# Editing a nanobody against a Chryseomicrobium DUF4362 protein

The target was a DUF4362 domain-containing protein from Chryseomicrobium.

Target sequence: MKKLSLFGMFLLILLAGCQFENIPDVIEHQGGNFENDEYFGAFIKNIEAGISDQVDYVRYGEEGEEIVTKLRFNGSEIHVGTYVGWRTIEKFTCLSAEQQGFEESISFLLKDCSGDITGHLELASYPLSSEEENQ

Starting nanobody, numbered sequentially rather than by an antibody scheme: QVQLVESGGGLVQAGGSLRLSCAASGFTFRYALVWWYRQAPGKEREWVAAITGRTGTTWYADSVKGRFTISRDNAKNTVYLQMNSLKPEDTAVYYCNVLPLYTSGGGGNYWGQGTQVTVSA

This is the structural model for those sequences.
């Protein structure tokens, strides 16, 4: 597990001076704990406002495979690309996104997609935690 | 419950062919990346071929490119590895591995139990 690599990456980027326009990462750690998942909600608010925005969703497979799904809202459409180990897996475009609450989880959905994925796609699902329940 | 079952392994002479199958239950391959891995005695597990469930895009390790073909049948929830022009160095236990691309909840990869492939000189 490369927890320190993520922390070190933030530190290196800040020191290099390129950090000001970095794309936010939502990180799902092995075991299901999320970091920075508030960026999903912020992304949806910007889509609803017609404001361009970007989010990278990062998770890891059991063998250390880094799975990155890049979300790029240009003000009209969400362009999506999924990459595993530098390989482009899928690219597609969606018209909207939403979060849906369930009894034990929150789902982040991409809607009205076309390209390599069509229709709707559940991108991520995060379980409720004691911290989330206190909000 | 997710279960993956490999089949189709066996003993074959060099130059021969085998077709491996990986059938899933409790899960669909549609939104997953599926690998075949192999592990020879005393060696680390290595990937061999991969396929996306939705688009059918494929990748191959250099050692098998041109000889092996990965394919899928999403209606049967099954991925195949056609192995042609087999060599003794292809001898290994072959494992199916499924990486969900978009389903979360802390899950990792799913592994089958493996199927033995033995290629005699």

All structures and binding effects described here were predicted by computation, and none was measured.

## Design 1: R54A

Arg54, in the binder's CDR2, lay against target Asp116 and Ile117 and hydrogen-bonded to the Asp116 backbone. Modeling suggested that, upon R54A, the binder gained affinity for the target.

Ala54 made little contact, but binder Leu101 and Tyr102 now reached target Ile67 and Ile117, respectively, while a backbone hydrogen bond to target Arg59 was lost. Removing the long side chain may have let CDR3 settle against these hydrophobic residues. This design became the parent sequence.

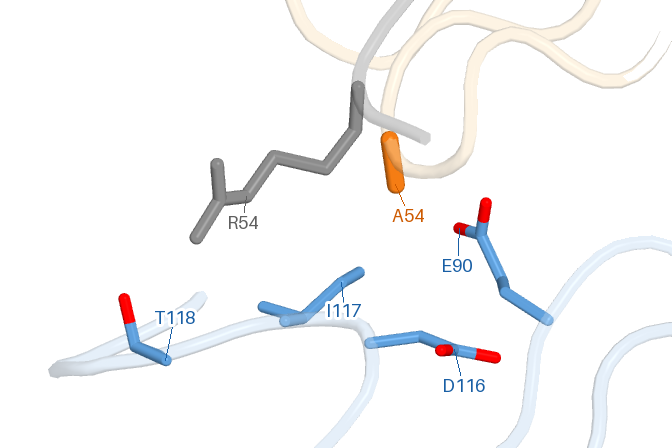
R54A near target Glu90, Asp116 and Ile117, with the old side chain gray, the new one orange and target residues blue. Throughout, dashed lines are the polar contacts of just the one model drawn; the text follows the consensus of the predictions, so the two can differ.

## Design 2: T52V and T103G

Binder Thr52 in CDR2 rested on target Ile89, and Thr103 in CDR3 grazed target Glu122 and Leu123. Under T52V and T103G, predicted affinity went up.

Val52 offered Ile89 a fully nonpolar partner, while Gly103 formed backbone-to-backbone hydrogen bonds with Glu122 and Leu123. Glycine probably let the loop approach that target strand, although either edit could have supplied the gain. Both were carried forward.

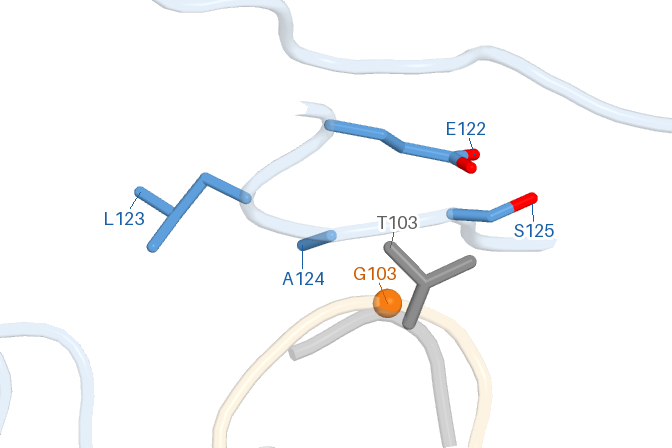
T103G beside target Glu122, Leu123, Ala124 and Ser125.

## Design 3: W59M and P100V

Trp59 in CDR2 covered target Arg87 and Ile89, whereas Pro100 in CDR3 only brushed target Ile67. In the W59M and P100V variant, the modeled interaction was weakened.

Met59 kept only the Arg87 contact, and Val100 remained peripheral. Despite gains elsewhere, binder Asn109 and Trp111 lost hydrogen bonds to target Glu62. Losing either the broad indole ring or proline's restraint on the loop could have been responsible. Neither edit was kept.

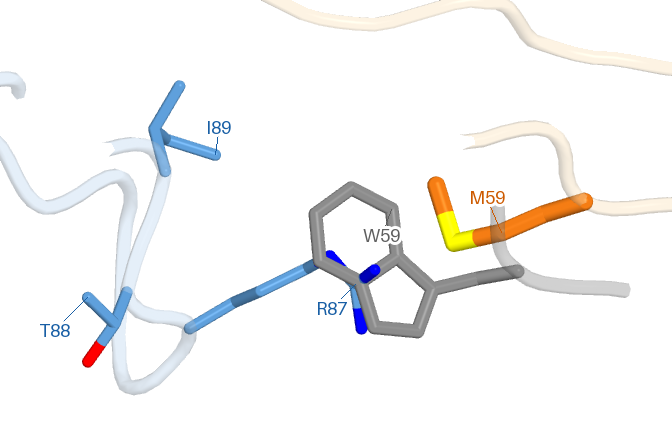
W59M beside target Arg87, Thr88 and Ile89.

## Design 4: L99E

Leu99 in CDR3 made hydrophobic contact with target Ile67 and Val84. The bottom line on L99E was poorer predicted binding.

Glu99 still touched Ile67 but brought a negative charge close to target Glu65, and binder Asn109 lost its hydrogen bond to the target Glu62 backbone. Repulsion between the acids was a likely cause, and leucine stayed.

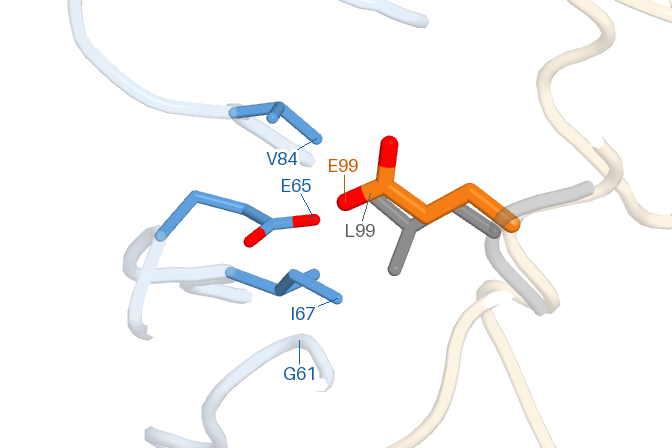
L99E among target Gly61, Glu65, Ile67 and Val84.

## Design 5: S104K

Ser104 in CDR3 had only marginal contact with target Ser125. S104K was predicted to make the binder neither tighter nor looser than the parent sequence.

Lys104 skimmed target Arg59, Glu122 and Ser125 without forming a salt bridge. Merely placing a positive charge near an acid was apparently not enough, and the edit was dropped.

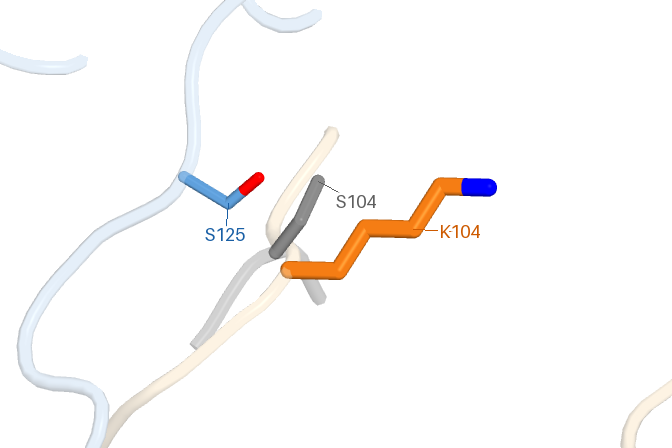
S104K next to target Ser125.

## Design 6: Y102F and G108W

Tyr102 in CDR3 hydrogen-bonded to target Thr82 and Glu90 and nestled against them and Phe92, Leu121 and Leu123. Binder Gly108 lightly touched target Tyr60, Gly61 and Glu62. With the binder modified through Y102F and G108W, its computed affinity fell sharply.

Phe102 preserved most of the packing but lacked the hydroxyl for either hydrogen bond, and Trp108 scarcely reached target Gly31. The missing bonds, a bulky residue replacing a flexible glycine, or both may have caused the drop. The parent sequence was retained.

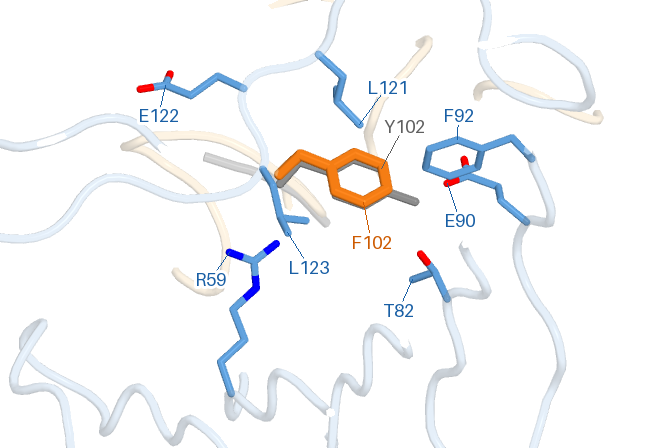
Y102F among target Thr82, Glu90, Phe92, Leu121 and Leu123.

## Design 7: Y31F

Tyr31 in CDR1 leaned on target Ile117 and Leu121. Modeling suggested that, upon Y31F, the binder roughly retained its affinity.

Phe31 touched the same two residues, so this hydroxyl seemed dispensable against such a nonpolar surface. The edit was not adopted.

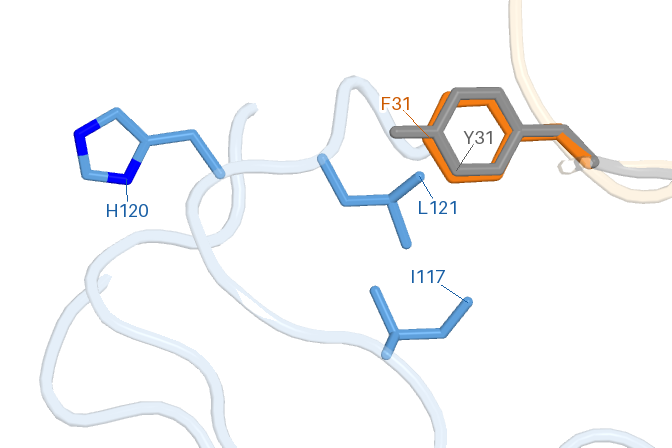
Y31F beside target Ile117, His120 and Leu121.

## Design 8: N109S

Asn109 in CDR3 sat against target Glu62, hydrogen-bonding to its backbone and to target Glu65. Under N109S, predicted affinity held about steady.

Ser109 kept the backbone bond and traded the Glu65 bond for one to the Glu62 side chain, plausibly an even exchange. Asparagine remained in the parent sequence.

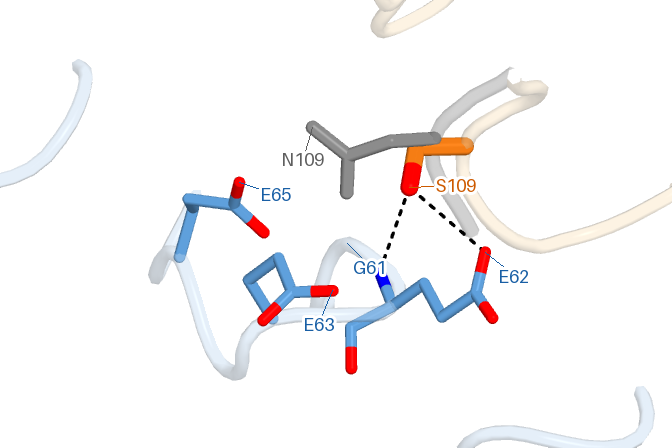
N109S near target Gly61, Glu62, Glu63 and Glu65.

## Design 9: L101D and Y102A

In CDR3, the Leu101 backbone hydrogen-bonded to target Arg59, while binder Tyr102 bonded to target Thr82 and Glu90 and lay on the adjoining hydrophobic residues. In the L101D and Y102A variant, the predicted interaction was greatly weakened.

The binder could not be placed reliably, so its new contacts were unknown. Removing a large aromatic ring while adding a charge next to it may have undermined the loop's grip, but the two effects could not be separated. Both edits were discarded.

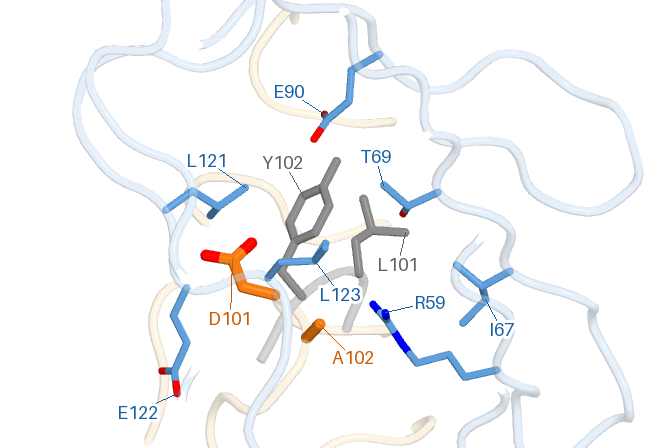
L101D and Y102A laid onto the earlier design's pose, near target Arg59, Ile67, Glu90, Leu121 and Leu123.

## Design 10: Y102S

Binder Tyr102 was next edited alone, from its seat among target Thr82, Glu90, Phe92, Leu121 and Leu123. For Y102S, the prediction came down to poorer binding.

Ser102 found a hydrogen bond to the target Glu122 backbone but reproduced none of tyrosine's contacts, and binder Gly103 lost its bond to target Leu123. New contacts with target Glu28 and Glu62 apparently could not compensate, so tyrosine stayed. The loss was smaller than in designs 6 and 9, hinting that G108W and L101D had added costs of their own.

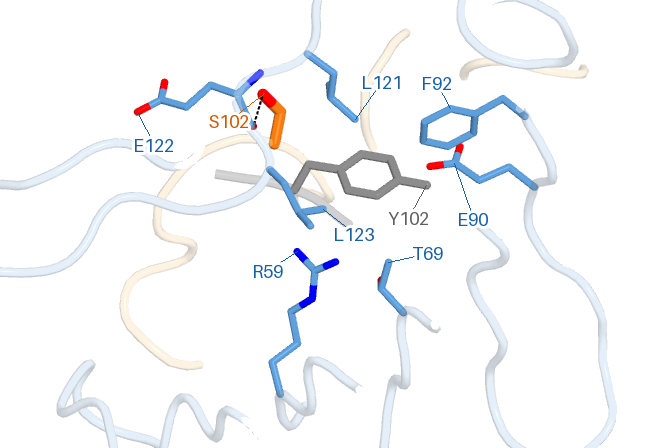
Y102S among target Glu90, Phe92, Leu121, Glu122 and Leu123.

## Design 11: L101M

Binder Leu101 engaged target Arg59 through a backbone hydrogen bond. L101M was expected to make the nanobody a looser binder than the parent sequence.

Met101 kept that bond and even added contact with target Ile89, so the contacts did not explain the loss. Leucine was retained.

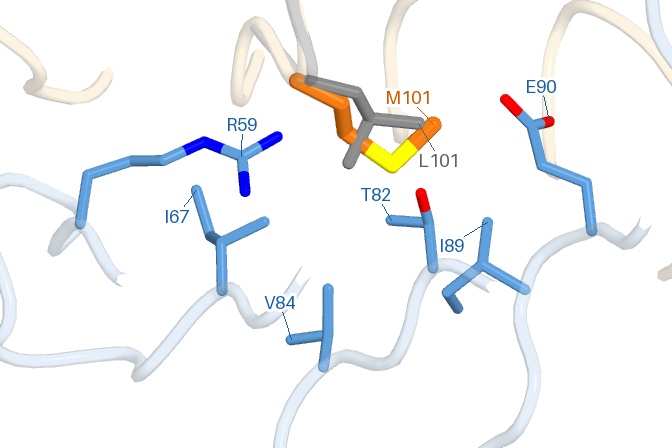
L101M near target Arg59, Ile67, Val84 and Ile89.

## Design 12: T55R

Thr55 in CDR2 rested against target Asp116. When the binder was modified through T55R, its predicted affinity rose.

Arg55 maintained the contact and added a salt bridge to Asp116, a charge pairing that probably helped. The interface also shifted: binder Leu33 moved from target Val84 to Glu65, and binder Trp35 gained packing and a hydrogen bond there, while binder Tyr102 lost its packing against target Glu90. T55R joined the parent sequence.

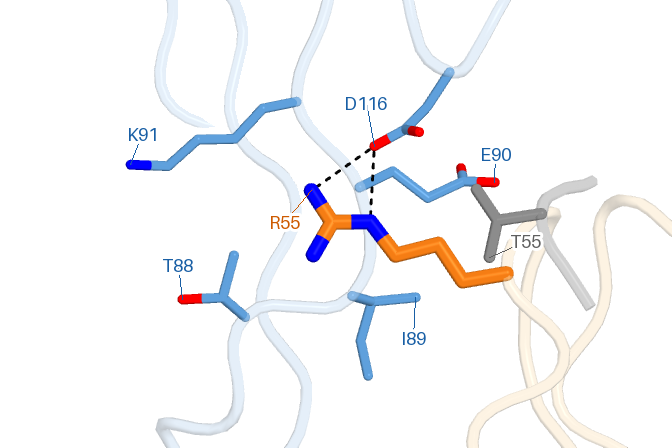
T55R near target Ile89, Glu90, Lys91 and Asp116.

## Design 13: L33H

Leu33 in CDR1 now lay against target Glu65. Modeling suggested that, upon L33H, the binder lost a great deal of affinity.

His33 only grazed target Ile67 and Val84. Binder Trp35 lost its hydrogen bond to Glu65, and binder Leu99 came away from target Gly61 and Glu65. The polar ring may have disturbed this cluster more than gains elsewhere could offset. The edit was rejected.

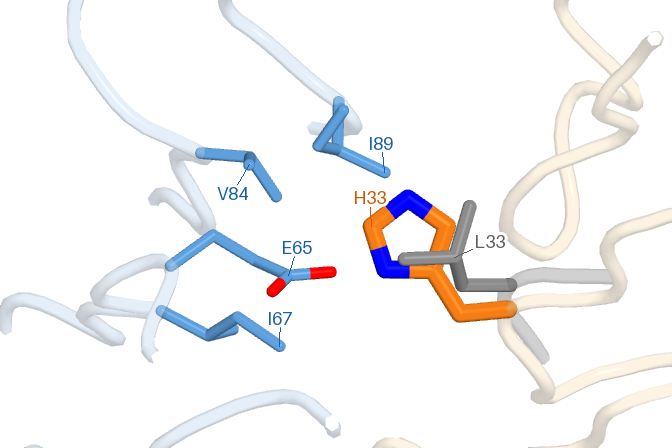
L33H among target Glu65, Ile67, Val84 and Ile89.

## Design 14: Y31L

In this parent sequence, binder Tyr31 contacted target Ile117. Under Y31L, computed affinity stayed about level.

Leu31 made only glancing contact with target Ile117 and Leu121, suggesting that the aromatic ring had contributed little. Tyrosine was left in place.

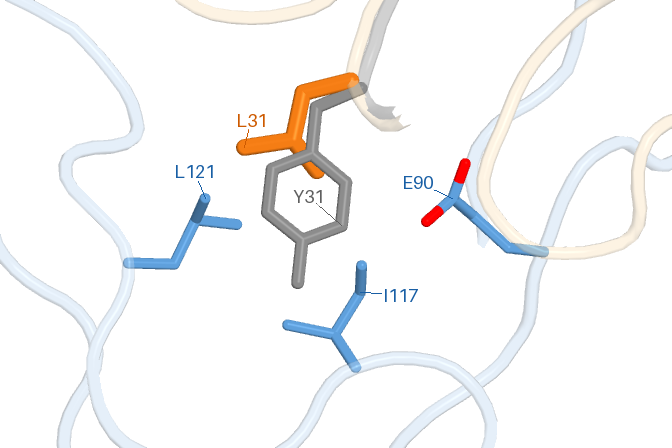
Y31L near target Glu90, Ile117 and Leu121.

## Design 15: L33I and N109S

Binder Leu33 touched target Glu65, and binder Asn109 hydrogen-bonded to Glu65 and the target Glu62 backbone. In the L33I and N109S variant, the modeled interaction was weakened.

Ile33 just reached target Val84, and Ser109 bonded only to the Glu62 side chain. Binder Trp59 regained target Ile89, but the Trp35 hydrogen bond and Leu99 contact with target Glu65 disappeared, as did binder Leu101's contact with target Ile67. Because N109S had been neutral in an earlier parent sequence, isoleucine's branching near the backbone was the likelier cause, though L33I was never tested alone. Neither edit was kept.

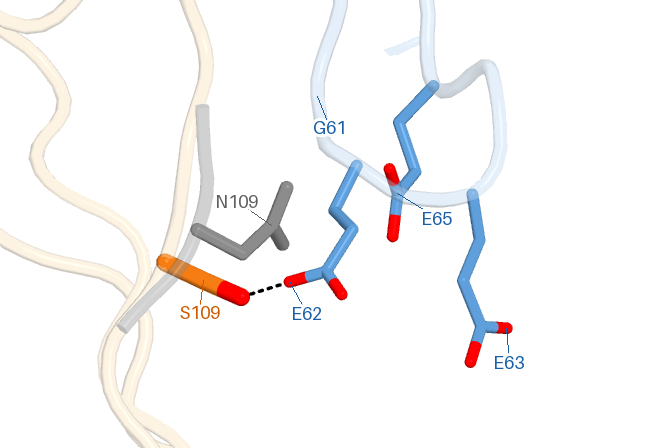
N109S beside target Glu62, Glu63 and Glu65.

## What the predictions favored

The best design was design 12, which carried T52V, R54A, T55R and T103G and was predicted to bind far better than the starting nanobody.

Final sequence: QVQLVESGGGLVQAGGSLRLSCAASGFTFRYALVWWYRQAPGKEREWVAAIVGARGTTWYADSVKGRFTISRDNAKNTVYLQMNSLKPEDTAVYYCNVLPLYGSGGGGNYWGQGTQVTVSA

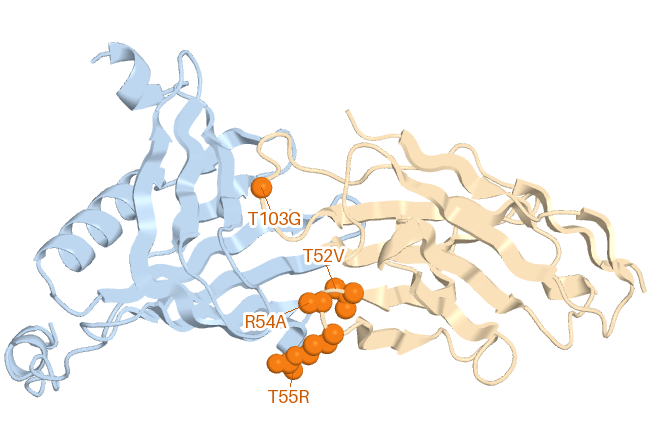
The final complex, with the target pale blue, the binder pale orange and side chains that differ from the start as orange spheres.

CDR3 carried much of the confidently modeled interface. The predictions favored tyrosine at binder position 102, with its ring against target Leu121 and Leu123 and its hydroxyl bonded to target Thr82 and Glu90. They also favored binder Gly103, paired with the target's Glu122–Leu123 backbone, introduced together with binder Val52 on target Ile89. Elsewhere in CDR2, a small residue was preferred at 54 and a positive one at 55, opposite target Asp116.

The target's acidic Glu62, Glu63 and Glu65 were met by binder Leu33, Trp35, Leu99 and Asn109, with framework Tyr37, Arg45 and Trp111 around target Glu63. Binder positions 31, 104 and 109 tolerated the single edits tried. The predictions favored keeping leucine at 33, 99 and 101, and argued against an acid near target Glu65, replacing binder Trp59 and Pro100 together, or stripping the ring from binder Tyr102.